Nanobody mutations against a DksA/TraR zinc finger protein

The target is a bacterial DksA/TraR C4-type zinc finger domain-containing protein.

Target sequence: MAAMDKNKLVHFTKKLLTEYERVQKELGYLQTDIAELEGTSLVTEYEEKSSIEEQKDYILNFLTHDAAELKEIQLALQKTLDGTYGICERCGQTIEEDRLEAVPTGRYCKKCEEELEKEQR

Starting nanobody, numbered sequentially along the chain: QVQLQESGGGLVQPGGSLTLSCAASGYTDSAILSGWFRQAPGKENEGVAAISSSGIFITYADSVKGRFTISRDNAKDTVYLRMNSLKPEDTAIYYCASLYEDPDTGDVDLYWGQGTQVTVSS

Predicted complex (target, then binder):
């Protein structure tokens, strides 16, 4: 079981659930926007189709980012139930509360994050 | 104190279906997140599905997507796992877990049930 204080665990669980709802709503709006643009493309003259495709590319990029964020939130929420939330995936130590407050889906402690960045340079 | 009781396990043939229930008793109307886990012999505990109190958040392990459905009945404080198209690899002890917040004190507890056996065998 995780060593995180029980009151902190609920704090972060609620924070994650709130963020999940926000991102899911945004993803729903973006999906609606892309559907409207595809409908417009079906009835639009050739010249306007390239502008519509550029707008679709912007929206699809945001959809990709939102989908990845939802996945990270889902993984973090699973951890709150299995008792592993706040455990660094690299070293197994507790992730600093300040880091989780800023990024509740964080997977690594400060030390391990710095090591991973150095390994990629 | 909250007590969680799983039921609905049993022996089933491959391709069959079962529905597990997790009933909570005690001081229970503040569950914020609930889920199902399973542990097969010789394997680590695996998260299967989770659901928030509002039902807006729902997630599944990849191994069960499209076959299992989690749901909840807040009036009965019961969480369900409907399992379809069961496979031998689904054989495990299934546990429910719930994270509760006491609305009066703000104190929080994670509770686990005792488990229910699901066996899928030909």
């Amino acid at each position: 079981m995780a060593a995180m204080d029980k009151n902190k665990l609920v704090h972060f669980t609620k924070k994650l659930l709130t963020e999940y709802e926000r991102v899911q709503k945004e993803l729903g709006y973006l999906q609606t926007d892309i559907a409207e643009l595809e409908g417009t493309s079906l009835v639009t003259e050739y010249e306007e189709k390239s502008s519509i495709e550029e707008q679709k590319d912007y929206i699809l990029n945001f959809l990709t980012h939102d989908a990845a964020e939802l996945k990270e939130i889902q993984l973090a929420l699973q951890k709150t139930l299995d008792g592993t939330y706040g455990i660094c995936e690299r070293c197994g130590q507790t992730i600093e509360e300040d880091r989780l407050e800023a990024v509740p889906t964080g997977r690594y402690c400060k030390k391990c994050e710095e090591e991973l960045e150095k390994e990629q340079r | 104190q909250v007590q969680l009781q799983e039921s609905g396990g049993g022996l089933v043939q491959p391709g069959g279906s079962l529905t597990l229930s997790c009933a909570a008793s005690g001081y229970t109307d503040s569950a914020i997140l609930s889920g199902w886990f399973r542990q097969a012999p010789g394997k680590e505990n695996e998260g299967v599905a989770a659901i928030s109190s509002s039902g807006i958040f729902i997630t599944y392990a990849d191994s069960v997507k499209g076959r299992f459905t989690i749901s909840r009945d807040n009036a009965k404080d019961t969480v369900y796992l409907r399992m379809n198209s069961l496979k031998p690899e689904d054989t495990a002890i299934y546990y429910c877990a719930s994270l509760y917040e006491d609305p009066d004190t703000g104190d929080v507890d994670l509770y686990w049930g005792q488990g229910t056996q699901v066996t899928v065998s030909s």

All structures and binding outcomes here are computed predictions, and none has been tested by experiment.

1. Q: What does D107E in CDR3 do to the starting design?

A: Predicted affinity is essentially unchanged, so the starting design remains the current lead. The binder's Asp107 only grazes target Asn7, and the longer Glu keeps the charge but finds no lasting partner.

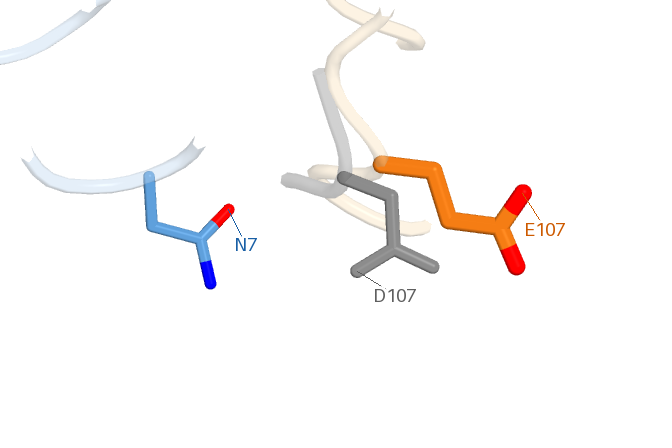
D107E near target Asn7, with the old side chain in gray, the new one in orange and target residues in blue. In every panel, a dashed line is a polar contact in that particular model; the text counts only contacts that most of the models share.

2. Q: How does S34P in CDR1 fare?

A: It is predicted to bind far worse and is dropped. Ser34 lies at the edge of contact with target Leu81, while the Pro variant cannot be placed reliably on the target. Proline restricts the backbone and lacks an amide hydrogen, so it may distort the strand that supports the neighboring Leu33.

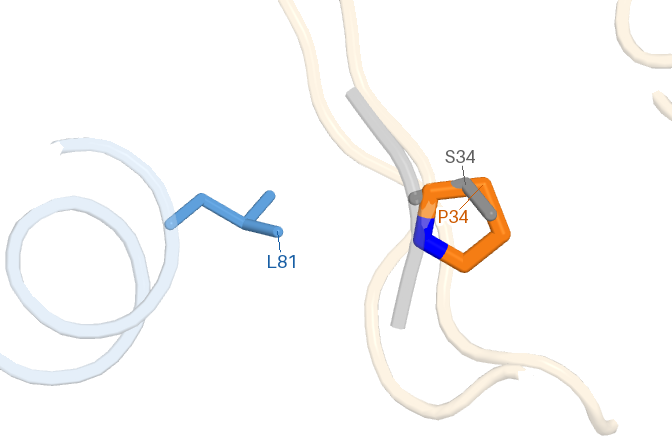
S34P laid onto the earlier design's pose, beside target Leu81.

3. Q: What follows from E101W in CDR3?

A: Predicted affinity falls, and Glu stays. Glu101 forms a salt bridge with target Lys14, whereas Trp rests against target Val10. The binder's Thr59 gains a hydrogen bond to target Gln74, but the gains apparently do not repay the lost charge pair.

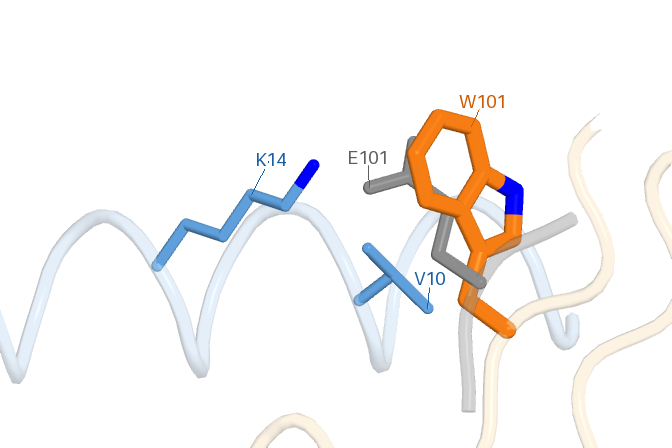
E101W with target Val10 and Lys14.

4. Q: What is the effect of L99R in CDR3?

A: The mutation is predicted to destabilize the complex severely and is discarded. Leu99 sits against target Thr13, and with Arg no dependable binding arrangement emerges. A long, charged side chain is probably hard to accommodate in this largely nonpolar area.

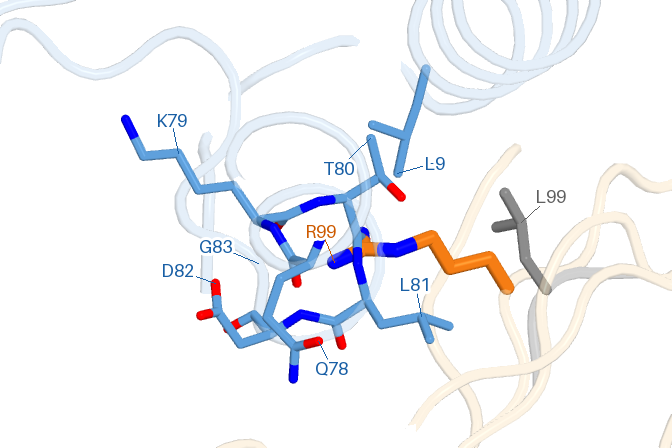
L99R laid onto the earlier design's pose, with target Leu9 and the stretch from Gln78 to Gly83.

5. Q: How does T59E in CDR2 compare with the current lead?

A: It is predicted to bind worse, so Thr is retained. Both side chains lean on target Gln74, and the contacts do not explain the difference.

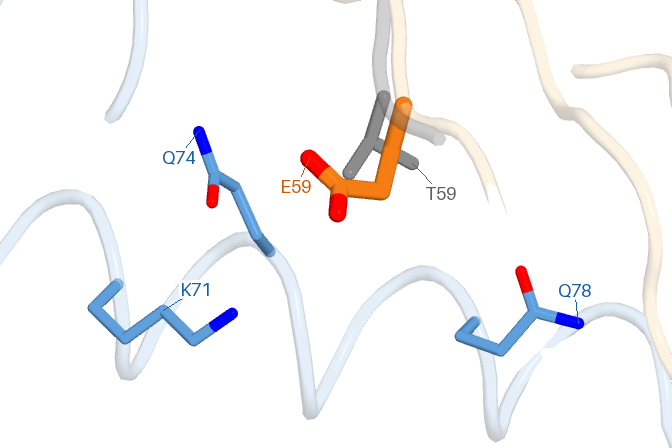
T59E with target Lys71, Gln74 and Gln78.

6. Q: What happens with S98K in CDR3?

A: Predicted binding holds about level, and the mutation is not adopted. Ser98 just brushes target Leu81, and Lys makes no consistent contact. The added length and charge presumably lie clear of the interface.

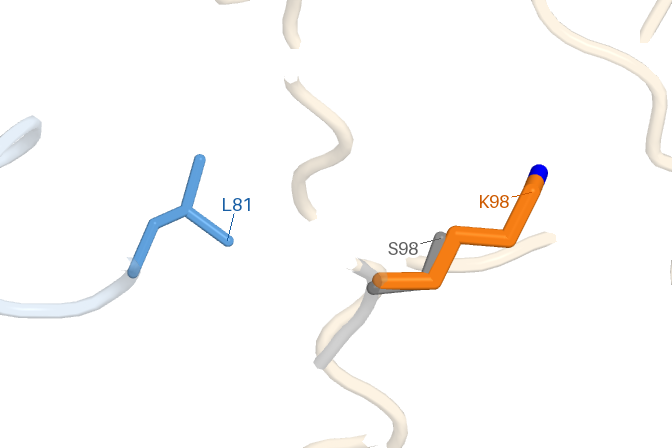
S98K near target Leu81.

7. Q: What does L99Y do in CDR3?

A: Predicted affinity falls sharply, and Leu stays. Where Leu99 meets target Thr13, Tyr leaves the nanobody without a credible modelled position. Its rigid ring and hydroxyl may need more room than the site offers.

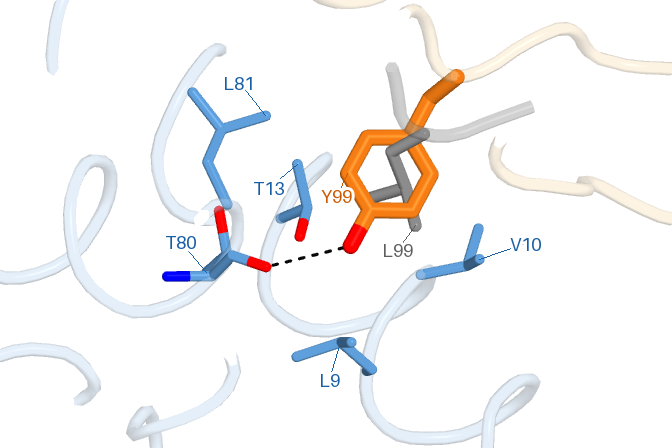
L99Y with target Leu9, Val10, Thr13, Thr80 and Leu81.

8. Q: How does L99F fare at the same position?

A: This variant is predicted to bind worse than the current lead and is set aside. Phe trades Leu's contact with target Thr13 for target Leu9, Val10, Thr80 and Leu81, and the binder's Ser54 gains a hydrogen bond to target Glu21. Touching more residues need not mean fitting better: the ring may still be too bulky, though less disruptive without Tyr's hydroxyl.

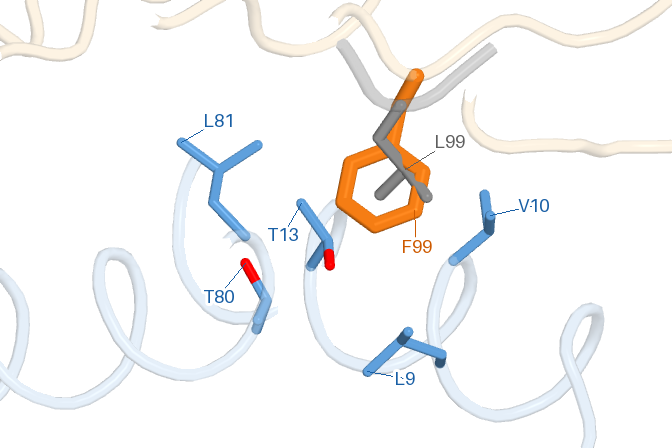
L99F with target Leu9, Val10, Thr13, Thr80 and Leu81.

9. Q: What comes of G35E in CDR1?

A: A large loss of affinity is predicted, and the mutation is rejected. Gly35 is in marginal contact with target Leu81, and the Glu variant has no trustworthy docked structure. Adding bulk and charge where there was no side chain probably crowds the nanobody's own fold or its approach to that leucine.

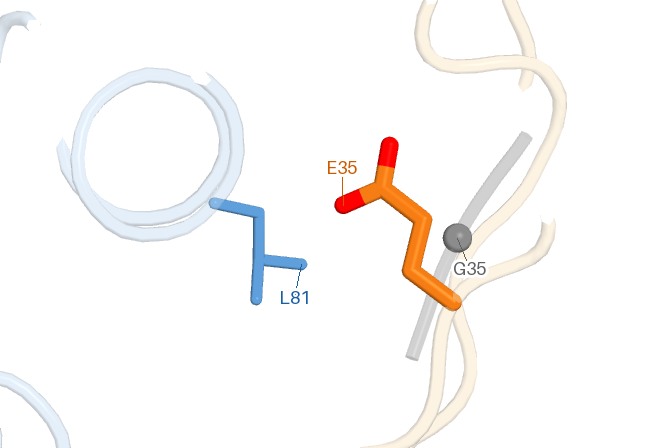
G35E beside target Leu81.

10. Q: What is the result of P103E in CDR3?

A: Predicted affinity rises, and this variant becomes the current lead. Neither Pro nor Glu holds a contact with the target, so the contacts leave the gain unexplained. A freer loop backbone or the extra negative charge could contribute.

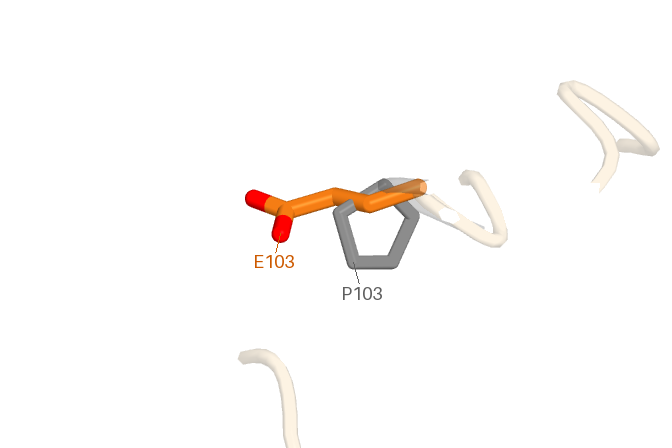
P103E, with no target residue close enough to be drawn.

11. Q: How does I32F in CDR1 affect the current lead?

A: It is predicted to destabilize the complex, so Ile remains. In the current lead, Ile32 lightly touches target Val10, Thr13, Lys14 and Leu17. Phe settles on Thr13, but the binder's Leu33 loses its contact with target Leu77, suggesting that the ring pushes its neighbor out of place.

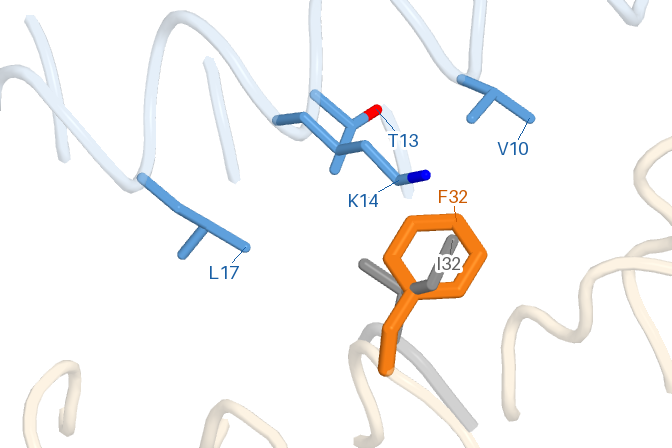
I32F with target Val10, Thr13, Lys14 and Leu17.

12. Q: What does V108A in CDR3 do?

A: The variant is predicted to bind better and takes over as the current lead, carrying P103E/V108A. Ala keeps Val's contacts with target Lys6 and Val10, and adds both packing and a backbone hydrogen bond to target Asn7. The binder's Ile32 and Leu33 now pack against target Thr13, and its Leu99 reaches target Leu9, although its Asp109 loses a salt bridge to target Lys6. The smaller side chain probably lets the loop sit closer to the helix.

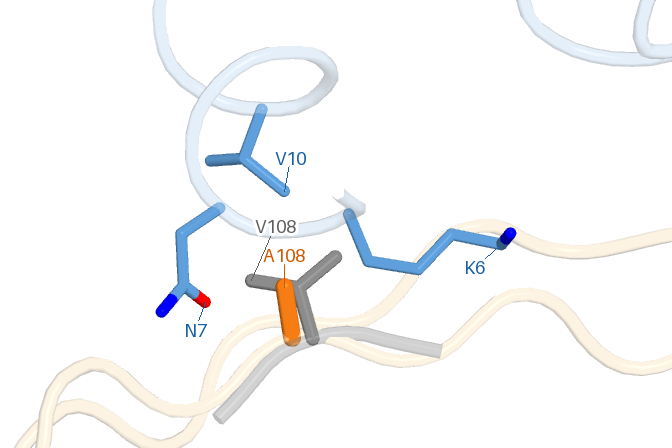
V108A with target Lys6, Asn7 and Val10.

13. Q: What is the effect of F57V in CDR2?

A: It is predicted to stabilize the complex, and the current lead becomes F57V/P103E/V108A. Phe57 spans target Leu17, Tyr20, Gln74 and Leu77; Val keeps Leu17 and Tyr20, releases the others and picks up Glu21. Nearby, the binder's Thr59 meets target Tyr20, its Tyr60 backbone hydrogen-bonds to target Gln74, and its Asp62 forms a salt bridge with target Lys71. In CDR3, Ala108 stops packing against target Asn7 and Leu110 leaves target Lys6. Removing the ring plausibly lets CDR2 and the adjoining framework draw nearer to the target.

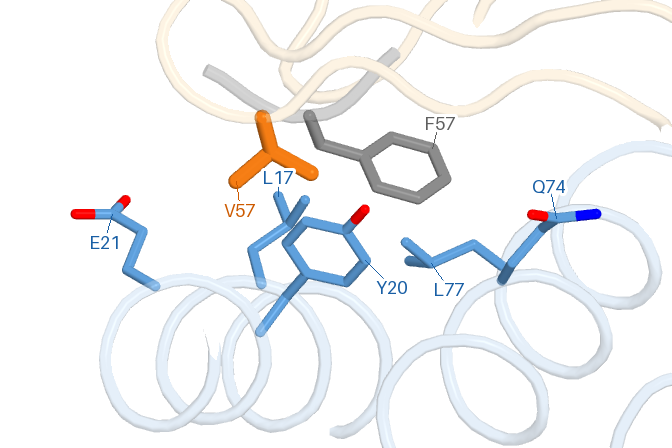
F57V with target Leu17, Tyr20, Glu21, Gln74 and Leu77.

14. Q: How does L99Q in CDR3 compare?

A: Predicted affinity barely moves, and the current lead keeps Leu. Leu99 now touches target Leu9, Val10 and Thr13, whereas Gln concentrates on Thr13 and hydrogen-bonds to it. The binder's Asp107 gains contact with target Lys6, and its Ala108 swaps packing on Lys6 for a backbone hydrogen bond while reaching target Leu9. Meanwhile, binder Ile32 loses target Val10 and binder Leu110 loses target Leu81. These exchanges seem to cancel, suggesting that position 99 accepts a polar side chain if it is neutral and near leucine's size.

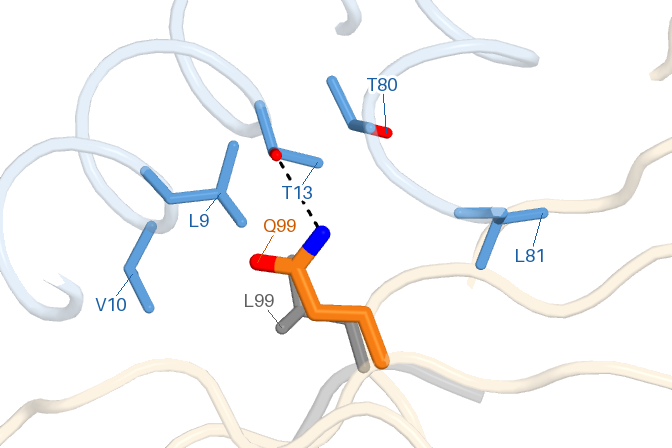
L99Q with target Leu9, Val10, Thr13, Thr80 and Leu81.

15. Q: What happens with L33V in CDR1?

A: It is predicted to bind about equally well and is not carried forward. Leu33 reaches target Thr13, Leu77 and Leu81, while the shorter Val retains only Leu81. Binder Leu99 also loses target Val10, and binder Trp112 stops packing against target Leu81. A new hydrogen bond from the binder's Ile58 backbone to target Tyr20 may offset some of this.

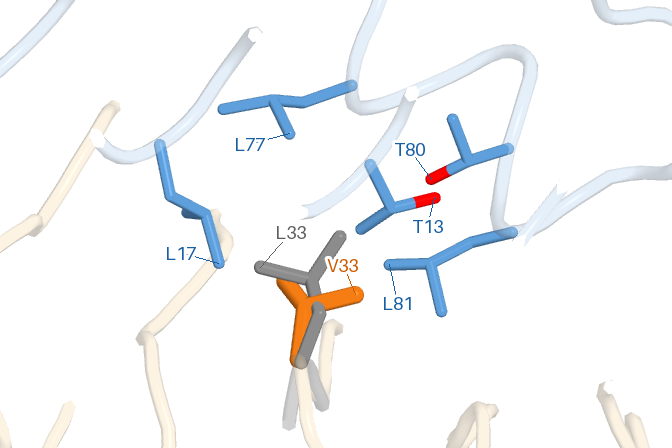
L33V with target Thr13, Leu17, Leu77, Thr80 and Leu81.

16. Q: What follows from A108L in CDR3?

A: Predicted affinity falls, so Ala stays. Leu keeps Ala's contact with target Val10 but exchanges target Lys6 for Leu9. Binder Leu99 loses target Val10, and binder Trp112 no longer packs against target Leu81. Since Ala also outperforms Val, extra bulk here probably props CDR3 away from the helix.

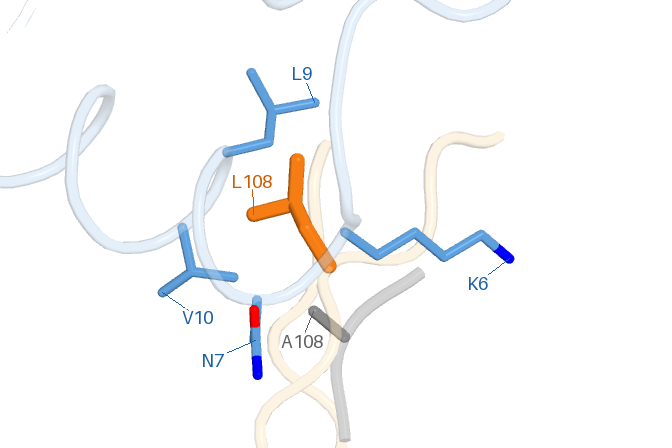
A108L with target Lys6, Asn7, Leu9 and Val10.

The best design overall is F57V/P103E/V108A, which has a confidently modelled interface and is predicted to bind far better than the starting nanobody.

Final sequence: QVQLQESGGGLVQPGGSLTLSCAASGYTDSAILSGWFRQAPGKENEGVAAISSSGIVITYADSVKGRFTISRDNAKDTVYLRMNSLKPEDTAIYYCASLYEDEDTGDADLYWGQGTQVTVSS

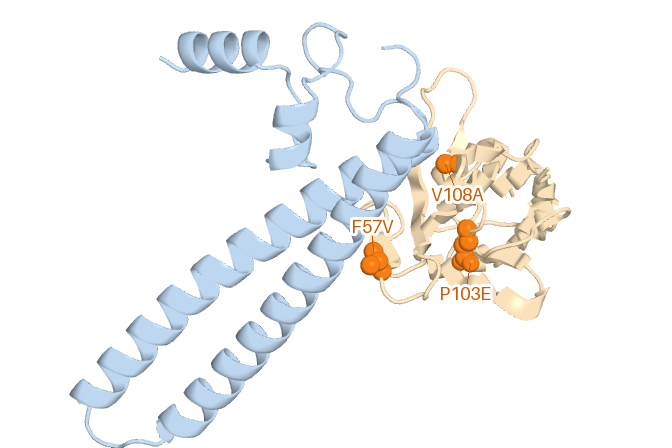
The whole final complex, with the target in pale blue, the binder in pale orange and the side chains that differ from the start as orange spheres.

Against this target, the predictions favor compact, mostly nonpolar side chains along its helices. The binder's Ile32, Leu99 and Ala108 cover the area around target Val10 and Thr13, its Val57 meets target Leu17, Tyr20 and Glu21, and its Leu33, Phe37, Ala97, Leu110 and Trp112 gather around target Leu81. Smaller residues do better at 57 and 108, while Val is tolerated at 33 and Gln at 99.

At the edges, the models pair binder Glu101 with target Lys14 and binder Asp62 with target Lys71, and the Tyr60 backbone bonds to target Gln74. They also prefer Glu to Pro at 103, without any steady contact. They disfavor aromatic rings at binder positions 32, 99 and 101, Arg at 99, Leu at 108, Pro at 34, and Glu at 35 or 59.